Nanobody recognition of a Paenibacillus DUF1934 protein

The target, a DUF1934 domain-containing protein from Paenibacillus: MSVWSPVKLQIHSVADGEKVNQQVVGEALRKGNALYIRYVEEEQLPGSEPIRNTVKITDHSVKLIRHGGVESEQTFEQGKRLPGFYRSPYSSFALSTDTKELSLSLSNLSGKISFSYDLYVFEEQSGQLSISIEIQEDQ

The starting nanobody: EVQLVESGGGLVQAGGSLRLSCVASGISIGLRTMAWYRQPPGNERDWVATIHGFLKEYADSVKGRFTVSRDNAKNTLYLQMNSLEPEDTATYYCWDGRSGIWGQGTLVTVSS

In silico complex, binder last:
Amino acid sequence: MSVWSPVKLQIHSVADGEKVNQQVVGEALRKGNALYIRYVEEEQLPGSEPIRNTVKITDHSVKLIRHGGVESEQTFEQGKRLPGFYRSPYSSFALSTDTKELSLSLSNLSGKISFSYDLYVFEEQSGQLSISIEIQEDQ
Amino acid sequence: EVQLVESGGGLVQAGGSLRLSCVASGISIGLRTMAWYRQPPGNERDWVATIHGFLKEYADSVKGRFTVSRDNAKNTLYLQMNSLEPEDTATYYCWDGRSGIWGQGTLVTVSS
């Protein structure tokens, strides 16, 4: 019954003053109380398989899940510092993300999510990031 | 057009240090996945280090001795090489993970 539908994604990231923009095609699915977005990262780690991203969006939470070239999970909930991880064939990092703001404006398979956070790697603050994802159902 | 230009190679005695630079043009290096590779004389190109966002990874042979970093204001990727050994002798290449483009390389020779 559930079918993944094509979407266009505009991903805007700002990290320590540096801006990165990506336009990728992916797929979206509503299942239960969540919207799922998936896409393949354009960047490739040396000697690794492509990295497949899944973004799980609920009413108050965003979770970034990576599989393939790396295994990773990061969870974002406004006002909370939540644990995560990043594992590659070479290294394993304990992460946590202290989410400062989280904004969700979604209708069906389209809309915009935005969140900003401090990233910690092994309990040391390593950076500050803002990410927005505009999701447009592809007809 | 993406271009990567390495510099900073040269002749150094074992135990010494060098810092390699990779100046990028046509892109902003920002949080991009970038890497250093090296090709020893008569051998294949080997992975040395990767920077992915704020995460840094190293080949076992260089862990604790080499450090990858970047300076976004100068659009430059660095490789700080300490405690150099003769087996570190190689041409060192910068690599961009999005475009797949390589620099032309910079030669490092470590004498005993």

The site on the target includes an acidic loop from Glu41 to Pro46, an aromatic stretch from Tyr86 to Phe93, and a surface formed by Ala15, Asp16, Leu119 and Ser126 to Leu129. Numbering is sequential along each chain. All structures are predicted, and each change is judged by how the modelled interface scores, without any measurement. Each candidate is built on the incumbent, the best design so far, and compared with it.

1. E57L scores far below the starting design. In the nanobody's CDR2, Glu57 hydrogen-bonds to target Ser88 and Ser91 and lies against Tyr90 and Phe93. Leucine's side chain cannot make those bonds, a likely reason why the model finds no reliable binding mode.

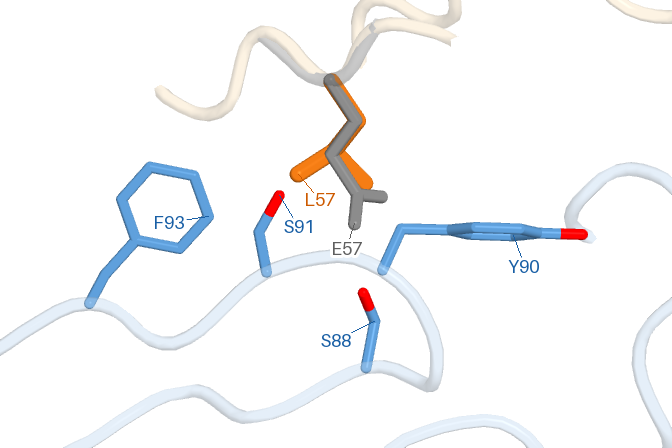
E57L overlaid on the earlier pose near target Ser88, Tyr90, Ser91 and Phe93, with the old side chain gray, the new one orange and target residues blue. Here and below, any dashes link polar atoms that lie close in one sampled model; some don't hold up in repeat predictions, and the text doesn't count them.

2. E57V is also far inferior by the score, and the complex is again uncertain. Two hydrophobic residues of different size now fare alike, suggesting that the target's serines need a polar partner. Glu57 stays.

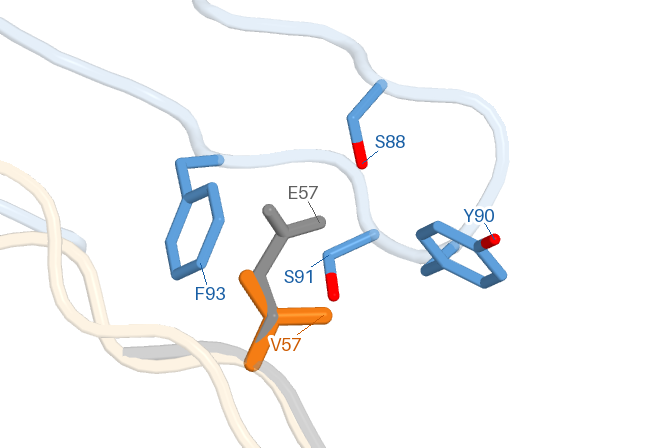
E57V overlaid on the earlier pose near target Ser88, Tyr90, Ser91 and Phe93.

3. L55F scores below the incumbent. CDR2's Leu55 nestles among target Tyr86, Phe93 and Val121. A rigid ring may be too bulky for this hydrophobic spot, though the candidate's placement is too uncertain to confirm it.

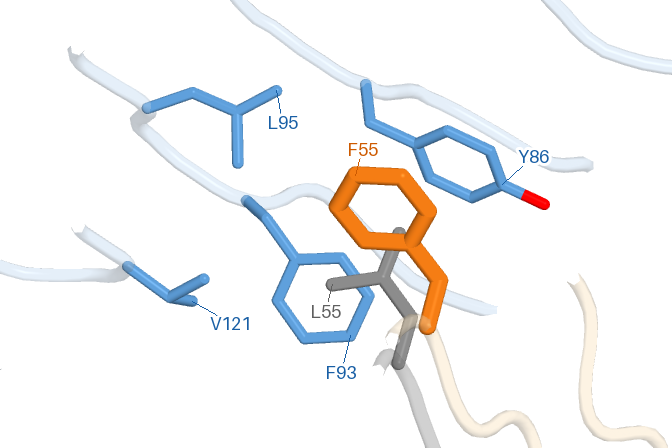
L55F with target Tyr86, Phe93, Leu95 and Val121.

4. G100K scores above the incumbent and replaces it. Gly100 in CDR3 has no lasting contact, whereas lysine reaches target Gln44. Its positive charge may also suit the acidic loop, although no salt bridge appears.

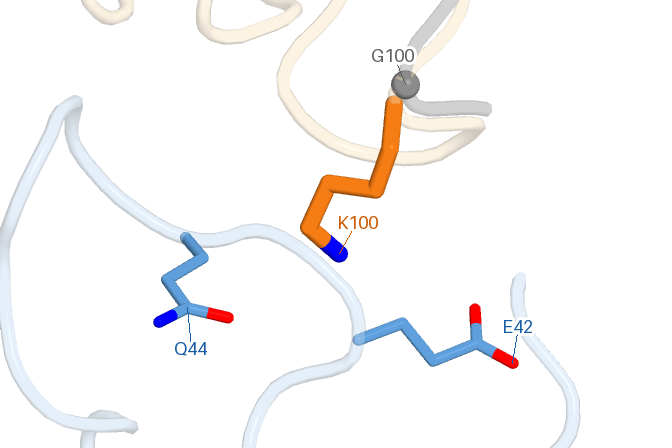
G100K beside target Glu42 and Gln44.

5. G97L is inferior by the score. CDR3's Gly97 makes a backbone-to-backbone hydrogen bond with target Gln44. Leucine leans on Glu43 and Gln44 but loses that bond, and the nanobody's Thr33 loses its hold on target Glu43 and Leu45. The larger side chain probably pushes the loops apart, which a new bond from nanobody Lys63 to the target's Tyr90 backbone does not offset.

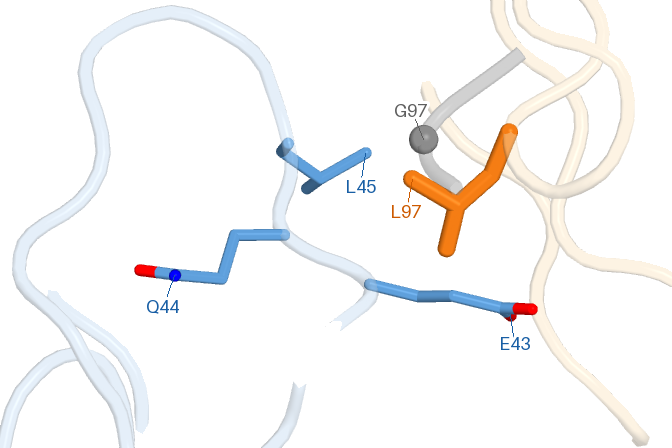
G97L beside target Glu43, Gln44 and Leu45.

6. L31Y/T33N/F54L/L55F scores far below the incumbent and yields no dependable complex. The changes disturb CDR1's contacts with target Ala15, Glu43 and Leu45, shrink the CDR2 residue spanning target Asp16 to Leu129, and repeat the unfavorable L55F. Their shares of the loss cannot be separated.

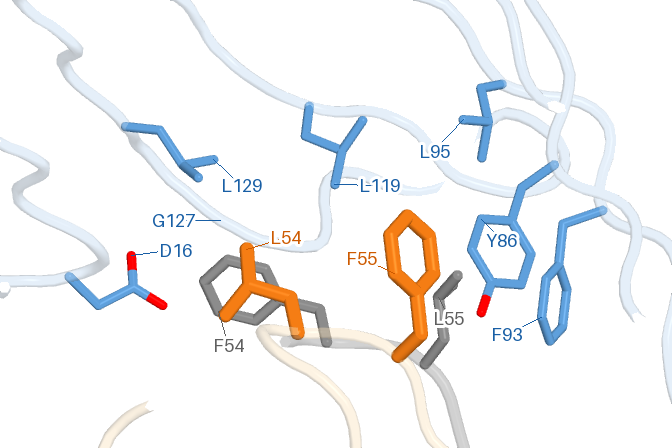
F54L and L55F among target Asp16, Tyr86, Phe93, Leu119 and Leu129.

7. T33H scores about level with the incumbent, which stays. Histidine in CDR1 keeps the backbone hydrogen bond to target Glu43 and the packing on Glu43 and Leu45, but loses threonine's side-chain bond. Elsewhere, nanobody Trp95 gains a bond to the target's Gln44 backbone, and Trp102 replaces Trp47 and Thr50 against target Pro46. Gains and losses seem to cancel.

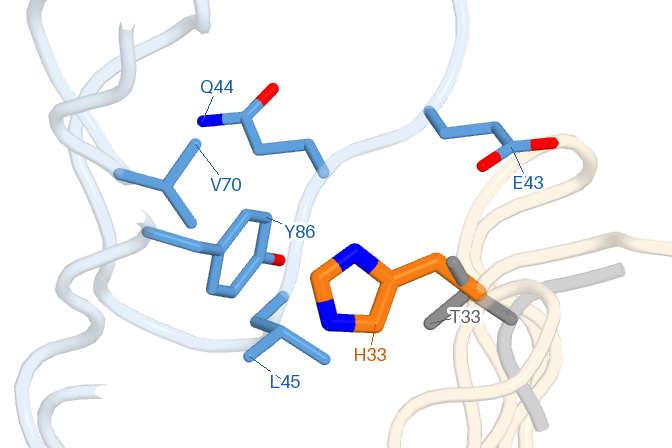
T33H near target Glu43, Gln44, Leu45 and Tyr86.

8. R32K/F54Y/G97K/K100H is far inferior by the score, with no trustworthy pose. The nanobody's Arg32 only grazes target Glu43, while Phe54 and Lys100 make firmer contacts. Given G97L, a long lysine at 97 could disrupt the backbone bond to target Gln44, but no change is isolated.

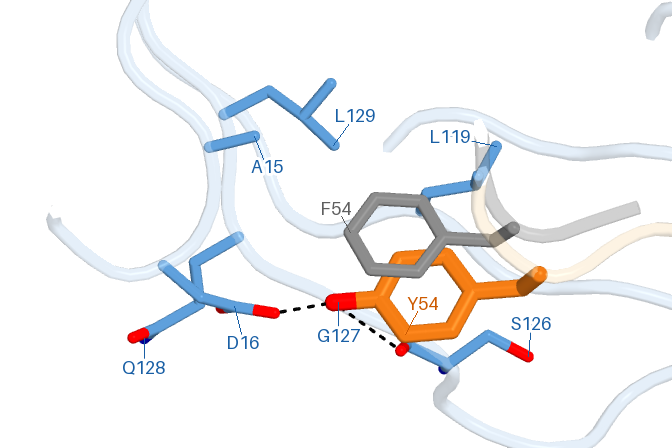
F54Y near target Ala15, Asp16, Leu119, Gly127 and Leu129.

9. S28H/L31I/H52M/G97A scores far above the incumbent and takes its place. In CDR1, His28 makes no regular contact, like the serine before it, while Ile31 adds target Val20 to the Ala15 contact. Met52 in CDR2 stays against target Tyr86 but leaves Leu45. Ala97 packs against target Glu43 and Gln44 while keeping the backbone bond that leucine lost. Nanobody Trp95 and Arg98 also gain bonds to the target backbone at Gln44 and Asn21, and Trp102 meets target Pro46 as Trp47 and Thr50 leave it. The credit belongs to the set.

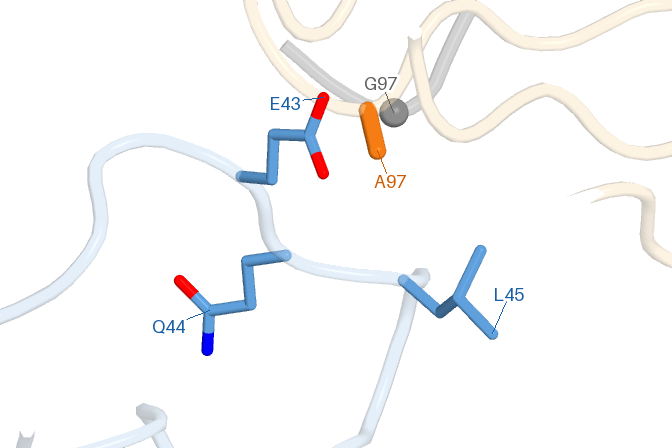
G97A beside target Glu43, Gln44 and Leu45.

10. F54H leaves the score essentially unchanged and is not adopted. Histidine keeps phenylalanine's contacts with target Leu119, Ser126, Gly127 and Leu129 and hydrogen-bonds to Asp16. It gives up target Ala15, and nanobody Ile31 slips off target Val20. A polar ring appears to serve about as well as a nonpolar one.

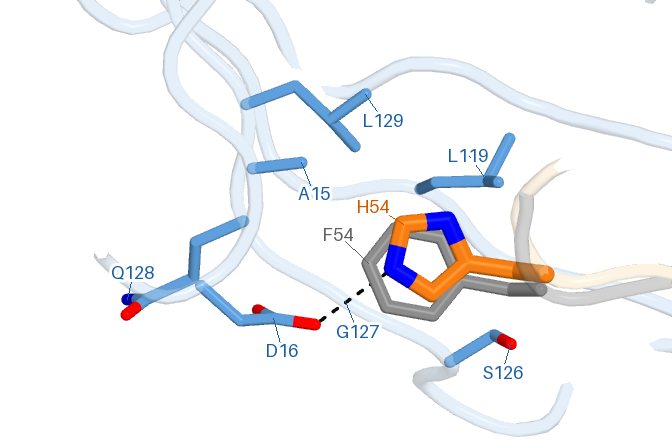
F54H among target Ala15, Asp16, Leu119, Ser126, Gly127 and Leu129.

11. I31Y scores on a par with the incumbent, so isoleucine remains. Tyrosine still touches target Ala15 and trades Val20 for Glu18, suggesting that this CDR1 position has room for varied shapes.

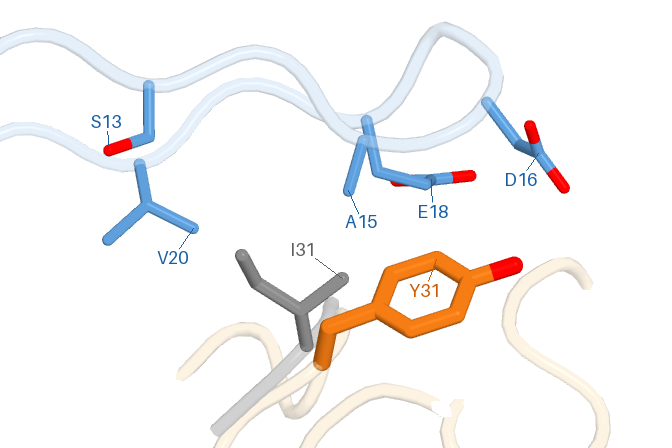
I31Y near target Ala15, Glu18 and Val20.

12. I31V/R32I/F54Y/K100R is neither superior nor inferior by the score, and the incumbent holds. Val31 retains target Ala15 and Val20, and Ile32 is as marginal a contact as arginine was. Tyr54 keeps phenylalanine's packing and adds a hydrogen bond to target Asp16. Arg100 bonds to target Gln44 and the Glu42 backbone, where lysine now only brushes them. The extra bonds bring no net gain, and F54Y is evidently tolerated in this setting.

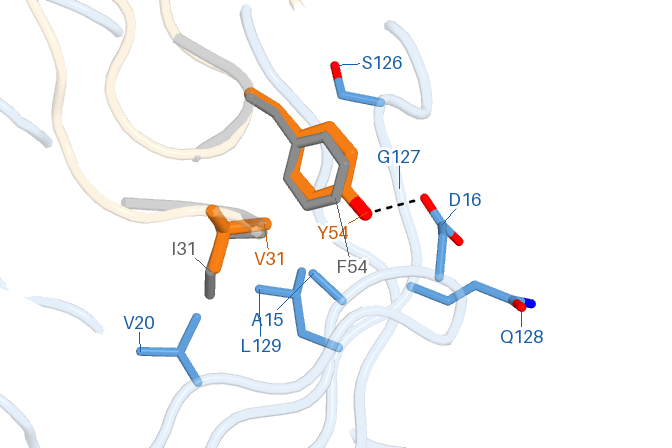
F54Y and I31V near target Ala15, Asp16, Val20 and Leu129.

13. K100L scores below the incumbent. Leucine rests against target Gln44 more firmly than lysine does, so packing does not explain the result. Since lysine outscores both glycine and leucine, its charge near the target's glutamates is the likelier asset.

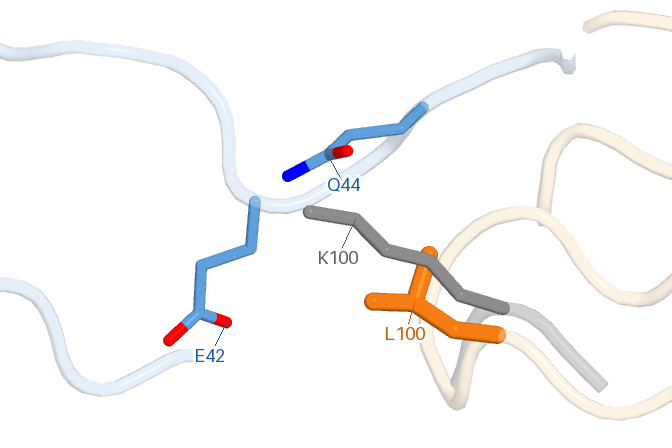
K100L beside target Glu42 and Gln44.

14. M52R is superior by the score and becomes the incumbent. Arginine keeps methionine's packing against target Tyr86 and adds a hydrogen bond to it. That bond, together with a positive charge near target Glu41 and Glu43, plausibly accounts for the gain.

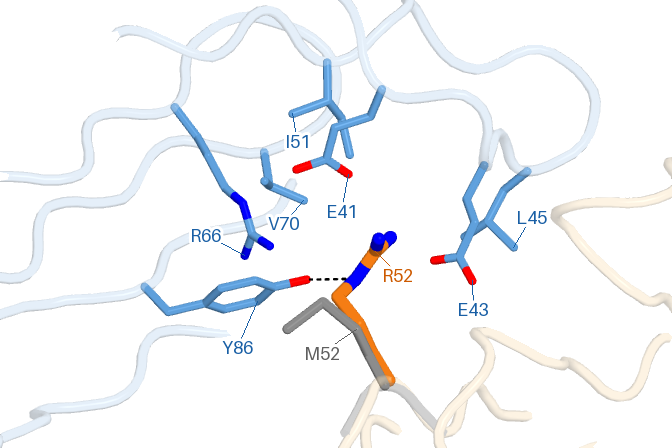
M52R near target Glu41, Glu43, Leu45 and Tyr86.

15. A35T scores below the incumbent. Both residues at this CDR1 position only skim target Leu45, and nanobody Arg52 even gains salt bridges to target Glu41 and Glu43. The contacts leave the decline unexplained.

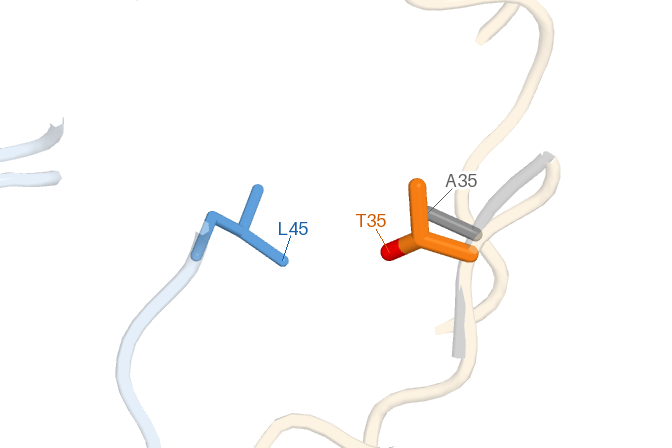
A35T beside target Leu45.

16. H28S/R52H/A97G/K100G scores far below the incumbent. These changes restore four starting residues. Ser28 loses the hydrogen bond that His28 makes to target Glu18 in the incumbent, and His52 touches target Leu45 and Tyr86 without arginine's bond. Gly97 keeps its backbone bond but loses alanine's packing, and Gly100 has no lasting contact. The nanobody's Trp95 bond to target Gln44 and Trp102 contact with Pro46 also disappear. The loss supports the four residues as a group.

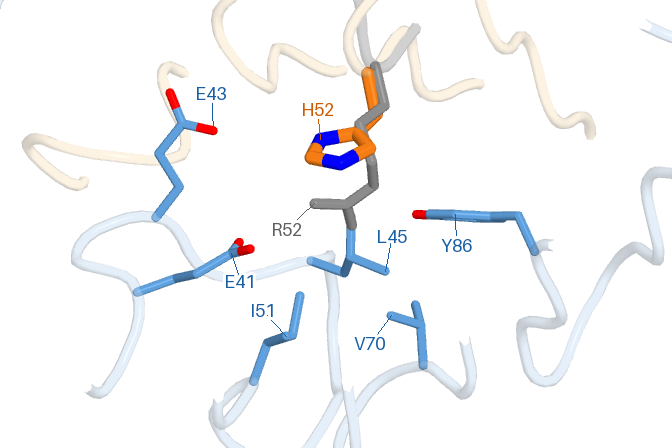
R52H near target Glu41, Glu43, Leu45 and Tyr86.

The best design is candidate 14, which carries S28H/L31I/H52R/G97A/G100K and scores far above the start, with a confidently predicted interface: EVQLVESGGGLVQAGGSLRLSCVASGIHIGIRTMAWYRQPPGNERDWVATIRGFLKEYADSVKGRFTVSRDNAKNTLYLQMNSLEPEDTATYYCWDARSKIWGQGTLVTVSS

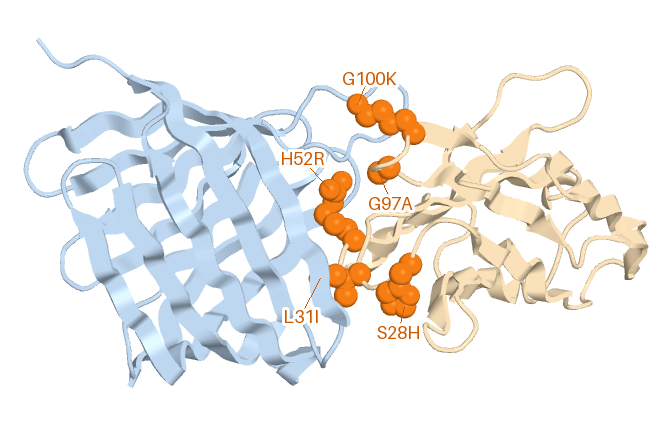
The final complex, with the target pale blue, the nanobody pale orange and side chains that differ from the start as orange spheres.

Against the target's aromatic stretch, the predictions favor a CDR2 with Glu57 bonding to the two serines, Leu55 in the hydrophobic spot beside Phe93, and Arg52 bonding to Tyr86. Nanobody position 54 suits a ring laid across target Leu119 and Ser126 to Leu129, whether phenylalanine, histidine or, in the combination tested, tyrosine.

Along the target's acidic loop, they favor a small nanobody residue at 97 that preserves the backbone bond to target Gln44, and a positive side chain at 100. The nanobody's Thr33 and Arg98 engage target Glu43 and Glu42, while its Tyr37, Trp95 and Trp102 surround target Pro46. Nanobody position 31 accepts several hydrophobic shapes against target Ala15, and His28 supplies a bond to target Glu18, though its separate value is untested.

The changes to avoid in the nanobody, by these predictions, are aliphatic residues at 57, phenylalanine at 55, bulk at 97, glycine or leucine at 100, and threonine at 35.